# Nanobody mutations against the flagellar protein FliS

The target is FliS from the Bacteroidota/Chlorobiota group: MYALRQQSADSDVAVMPSPVQTAATNRYRKEDSINLTPVQVIGRLYDVAILAIKKDDQDLARRAINELISALNFEYQEVSLGLFRLYDYCKTCLREGKKDEALNVLTELRGAWAEAFKL

Starting nanobody, numbered sequentially along the chain: QVQLVESGGGLVQAGGSLRLSCAASGSIRIIKLMGWYRQAPGKQRELVAAIKIFGGIKYADSVKGRFTLSRDNAKNTVYLQMNSLKPEDTAVYYCNVRSRGEYWGQGTQVTVSS

All structures and outcomes here are computed predictions, not laboratory measurements.

## Step 1: CDR1 and CDR3

What R29->S, K32->L and E102->D do together is sharply reduce predicted binding. In the starting binder, R29 forms salt bridges with target E101 and E108 and rests against target V105, while K32 and E102 have no stable partner. The variant cannot be placed reliably on the target. Serine cannot replace those salt bridges, a plausible cause, although no mutation is isolated. The starting design remains the running best.

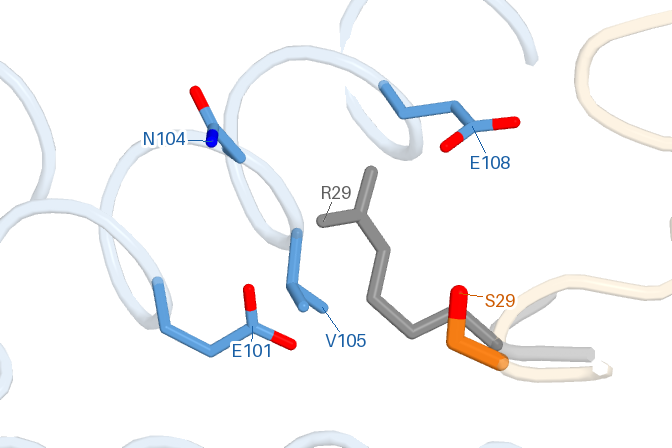
R29->S near target E101, N104, V105 and E108, with the variant overlaid on the earlier pose (old side chain gray, new orange, target residues blue). Dashes in these pictures mark polar contacts in a single prediction; some don't hold up in repeat predictions, and the text doesn't count them.

## Step 2: CDR1

Put simply, I28->T, I30->L and L33->E are predicted to make this binder stick much more tightly. Binder positions 28 and 33 make no lasting contact before or after. L30 keeps the isoleucine's contacts with target L86, E108 and L109 but leaves V105. As the binder resettles, its R29 meets target L86 and its K32 gains a salt bridge with target E108. Leucine may suit this largely nonpolar patch better, but this step cannot apportion credit. All three mutations enter the running best.

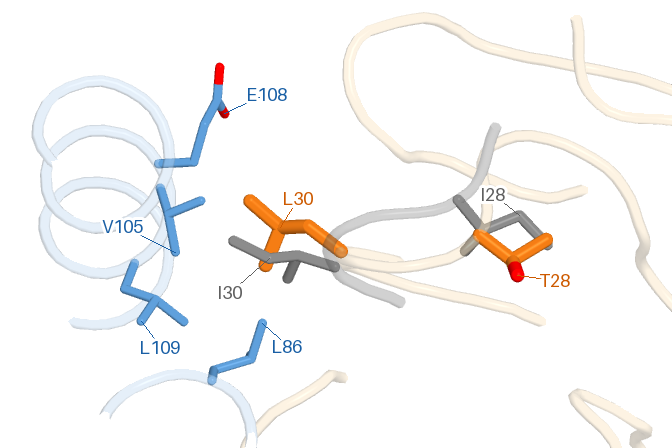
I30->L and I28->T with target L86, V105, E108 and L109.

## Step 3: CDR1

R29->K is expected to leave binding about as is. The arginine now lies against target L86 and Y89, and lysine retains only the Y89 contact. A long, flexible, positive side chain of either kind seems adequate. The running best keeps R29.

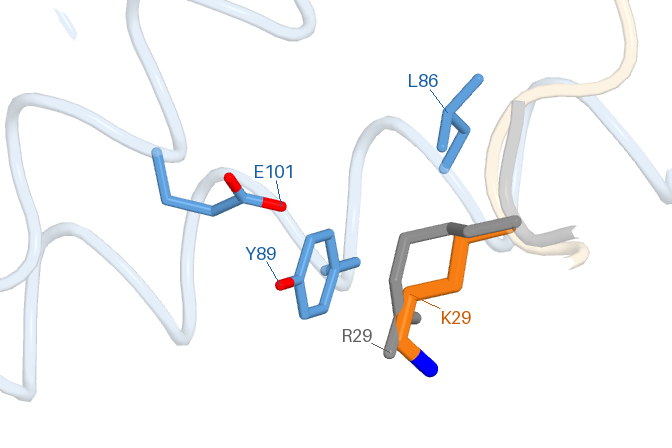
R29->K with target L86, Y89 and E101.

## Step 4: CDR3

What R98->N does is boost predicted binding. Binder R98, salt-bridged to target E115 at the start, only grazes it by now, and asparagine has no regular partner. The binder moves, and its framework N73 loses a hydrogen bond to target E78. These contacts do not explain the gain. N98 joins the running best.

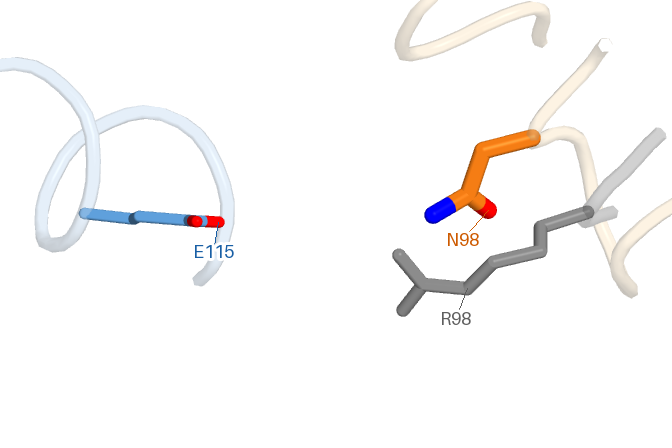
R98->N with target E115.

## Step 5: CDR2

I53->M is predicted to make the binder stick less tightly. The isoleucine lightly brushes target V79, L86, L109 and A112, whereas methionine settles against L109 in an altered pose. A compact, branched side chain may fit this hydrophobic surface better than a flexible one. I53 stays.

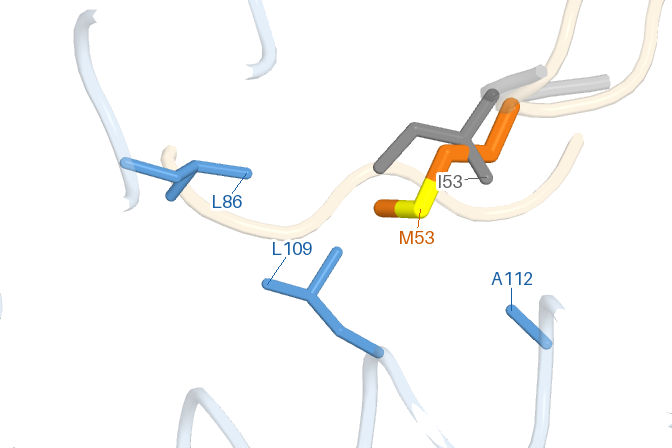
I53->M with target L86, L109 and A112.

## Step 6: CDR2

I57->Q is expected to leave binding essentially unchanged. The isoleucine skims target S8, D10 and S11. Glutamine gives up these marginal contacts as the pose adjusts, suggesting that they contribute little. The running best retains I57.

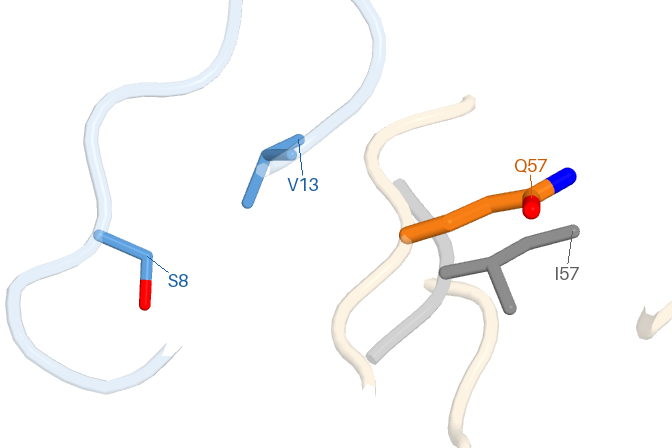
I57->Q with target S8 and V13.

## Step 7: All three CDRs

Together, L30->A, G56->L and R100->E greatly reduce predicted binding. Binder residue 30 trades target L86, E108 and L109 for Y89, and residue 56 remains without a partner. Binder R100 had a salt bridge with target E101 and a hydrogen bond to N104, but glutamate only brushes target Y89 and E101.

In the rearranged complex, binder K32 replaces R29 against target L86, binder I53 reaches target L109, and binder N73 hydrogen-bonds to target R85 through a backbone atom. Lost hydrophobic bulk and a reversed charge could both contribute to the decline. None of these mutations is kept.

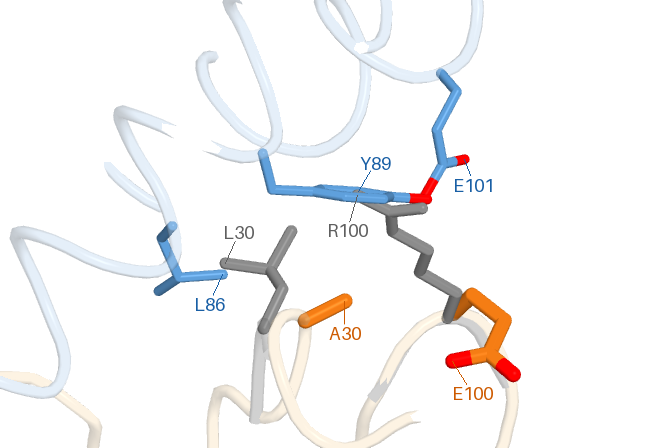
L30->A and R100->E with target L86, Y89 and E101, the old binder overlaid on the new pose.

## Step 8: CDR2

Put simply, G55->Y, I57->S and Y59->N make the modelled binder stick far less tightly. Binder G55 only grazes target V79, while tyrosine reaches target F117. Binder positions 57 and 59 lose faint contacts with target S8 through S11. The binder repositions: its I53 gains target L83, but its L30 leaves target L86, its K32 loses the salt bridge to target E108, and its R100 switches from target E101 to E108. The added bulk may displace the binder, though the mutations cannot be separated. The running best stands.

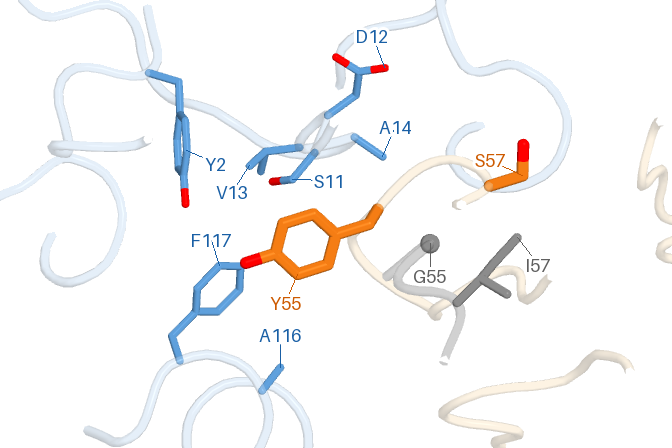
G55->Y and I57->S with target Y2, S11 through A14, A116 and F117.

## Step 9: CDR1

L30->I is expected to weaken binding greatly. Restoring isoleucine preserves contact with target L86 and E108 but exchanges L109 for V105. In the changed pose, binder D72 approaches the like-charged target E78, and binder R100 gains a salt bridge with target E108 while losing its hydrogen bond to N104. The two side chains are isomers, so shape probably matters, and leucine likely contributed to the gain in step 2. L30 is retained.

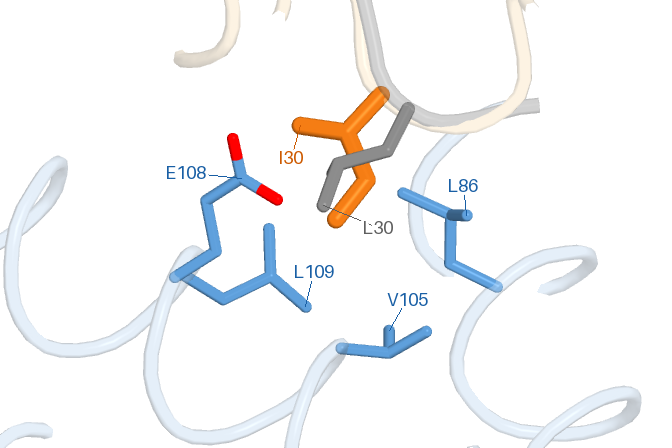
L30->I with target L86, V105, E108 and L109.

## Step 10: CDR3

What R100->S does is reduce predicted binding. Serine loses both the salt bridge to target E101 and the hydrogen bond to target N104, and binder L30 slips off target L86. Arginine's reach and charge appear to secure this acidic edge of the site. R100 stays.

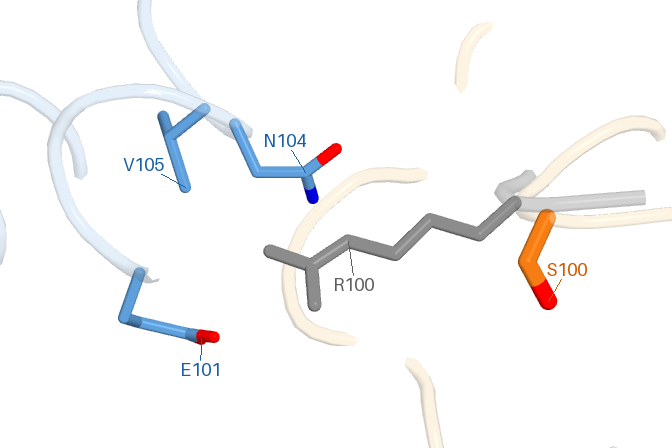
R100->S with target E101, N104 and V105.

## Step 11: CDR2

With K52->H, the binder is predicted to stick about as tightly as before. Lysine's salt bridge with target D12 gives way to histidine lying against target A112 and hydrogen-bonding to its backbone. Binder K32 also reaches target A112 after the pose changes. The salt bridge thus looks dispensable, but the running best keeps K52.

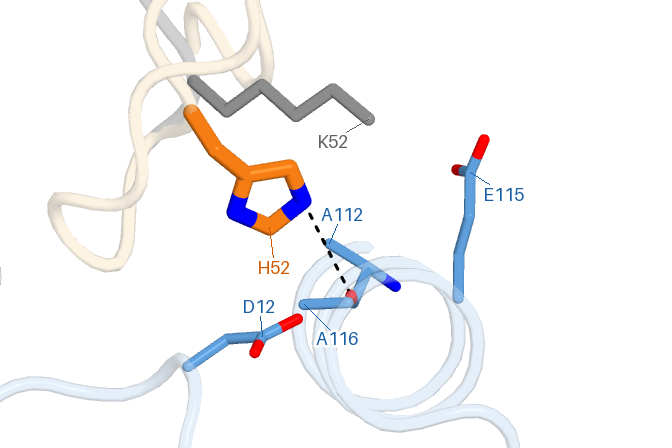
K52->H with target D12, A112, E115 and A116.

## Step 12: CDR1

R29->F is expected to weaken binding severely. Arginine lies along target L86 and Y89, which might seem to suit an aromatic ring, yet the variant has no dependable placement. Since lysine is tolerated, flexibility or positive charge near the target's glutamates may be needed. R29 is retained.

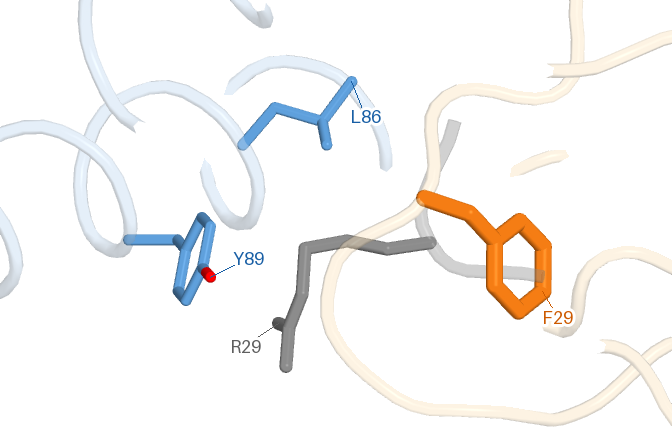
R29->F with target L86 and Y89.

## Step 13: CDR2

What G55->K does is lower predicted binding. Lysine exchanges glycine's faint contact with target V79 for contact with A116. The binder moves so that its I53 meets target L83 and its F54 meets target Y2 and L109, but its R100 loses the hydrogen bond to target N104. Tyrosine here also accompanied a decline, so the loop may need glycine's small size or backbone freedom. G55 stays.

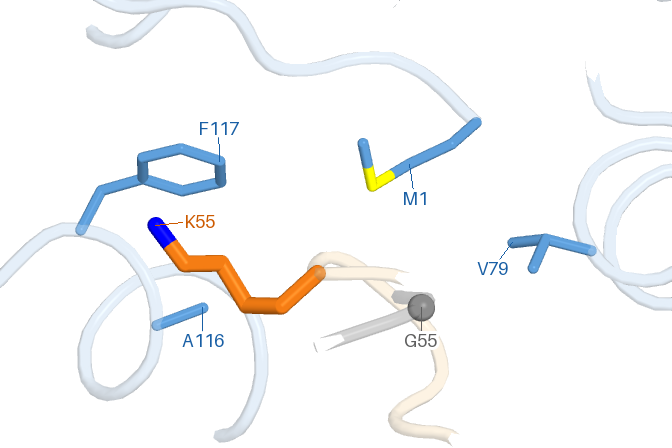
G55->K with target M1, V79, A116 and F117.

## Step 14: CDR2

Put simply, K52->N is predicted to make the binder stick more tightly. The salt bridge with target D12 disappears, and asparagine only skims target A116. However, neighboring binder I53 now rests against target L109. The benefit may be indirect, with a smaller neutral residue letting the loop seat better on the hydrophobic surface. N52 enters the running best.

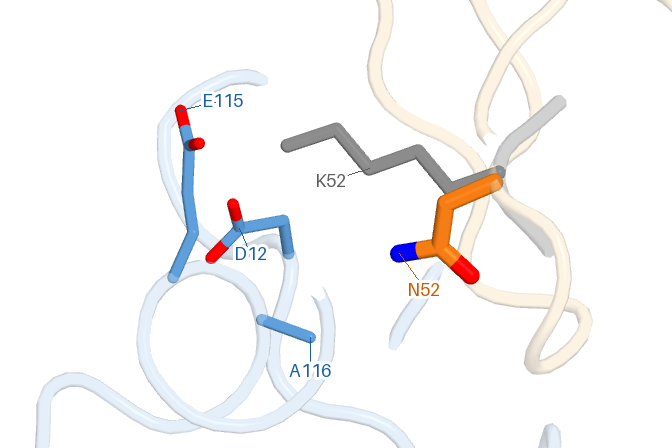
K52->N with target D12, E115 and A116.

## Step 15: CDR1

L30->F is expected to weaken binding greatly. Leucine now touches target L86, V105, E108 and L109, and phenylalanine keeps all but V105. In the displaced pose, binder N73 gains a backbone hydrogen bond with target E78, while binder R100 loses its bond to target N104. The ring is probably too bulky for this patch. L30 stays.

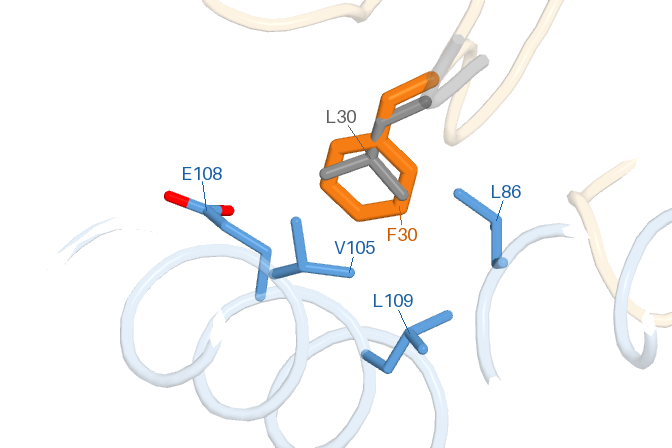
L30->F with target L86, V105, E108 and L109.

## Step 16: CDR1 and CDR2

In combination, L30->F, N52->E and K58->Y sharply reduce predicted binding. Beforehand, binder L30 occupies its patch around target L86, binder N52 skims target A116 and binder K58 has no stable partner. Afterwards, no reliable complex emerges. F30 alone is already very costly, so the other mutations cannot be judged. The running best is unchanged.

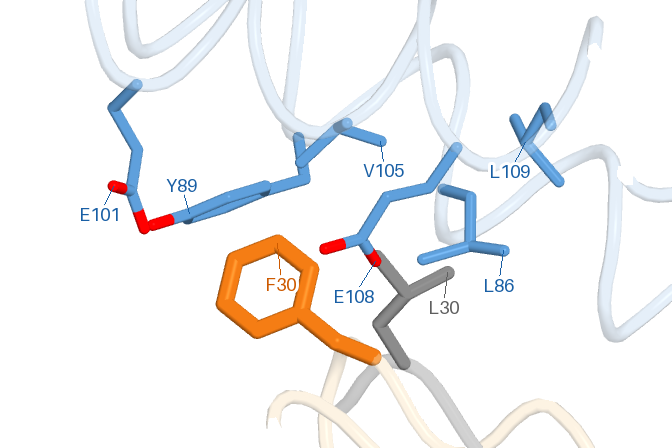
L30->F with target L86, Y89, E101, V105, E108 and L109.

## Step 17: CDR1 and CDR2

The reversions T28->I, L30->I and N52->K are predicted to make the binder stick far less tightly. Binder residue 28 still makes no lasting contact, I30 loses target L109, and K52 leaves target A116 without regaining D12. As the binder shifts, its I53 also leaves target L109, and its K32 cedes the salt bridge with target E108 to R100. This agrees with the separate results at positions 30 and 52, leaving the role of 28 unresolved. The reversions are discarded.

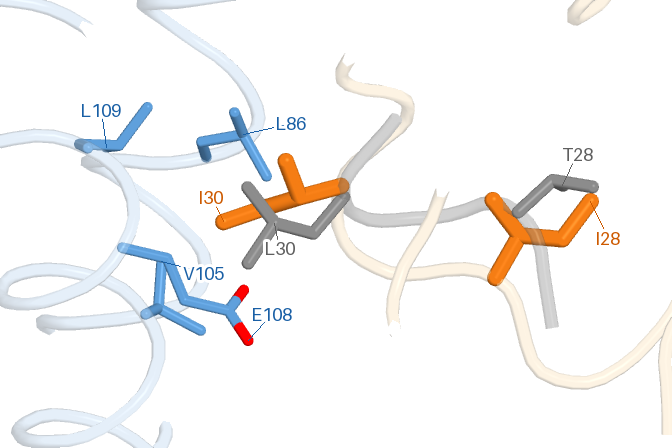
L30->I and T28->I with target L86, V105, E108 and L109.

## The best design

The design from step 14 is best overall, carrying I28->T, I30->L, L33->E, K52->N and R98->N. Its interface is modelled with confidence, and its predicted binding is far stronger than the starting design's.

Final sequence: QVQLVESGGGLVQAGGSLRLSCAASGSTRLIKEMGWYRQAPGKQRELVAAINIFGGIKYADSVKGRFTLSRDNAKNTVYLQMNSLKPEDTAVYYCNVNSRGEYWGQGTQVTVSS

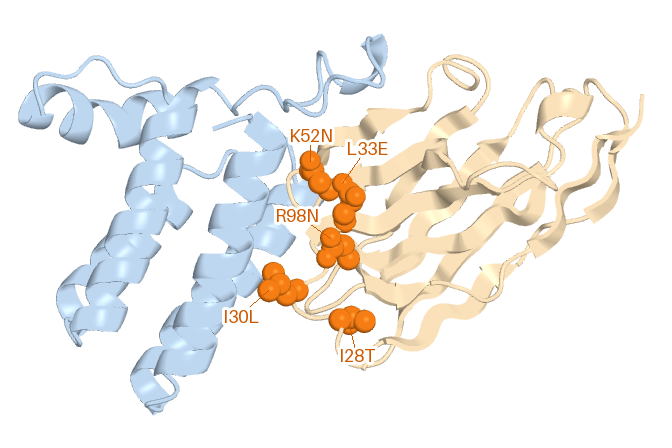
The final complex, with the target pale blue, the binder pale orange and side chains that differ from the start as orange spheres.

## What the target wants

The predictions favor hydrophobic contact with the target's helices, flanked by positive side chains. Binder position 30 is best served by leucine, against target L86, V105, E108 and L109. Binder I53 covers target L83 and L109, while binder F54, never varied, covers target L83, A112 and W113.

Binder R100 pairs with target E101 and N104, and binder K32, never varied alone, pairs with target E108. Position 29 suits arginine or lysine beside target Y89. Asparagine is favored at binder positions 52 and 98 despite making little contact, so not every potential salt bridge is worth keeping.

The predictions disfavor isoleucine or phenylalanine at binder position 30, phenylalanine at 29, methionine at 53, serine at 100 and large side chains in place of G55.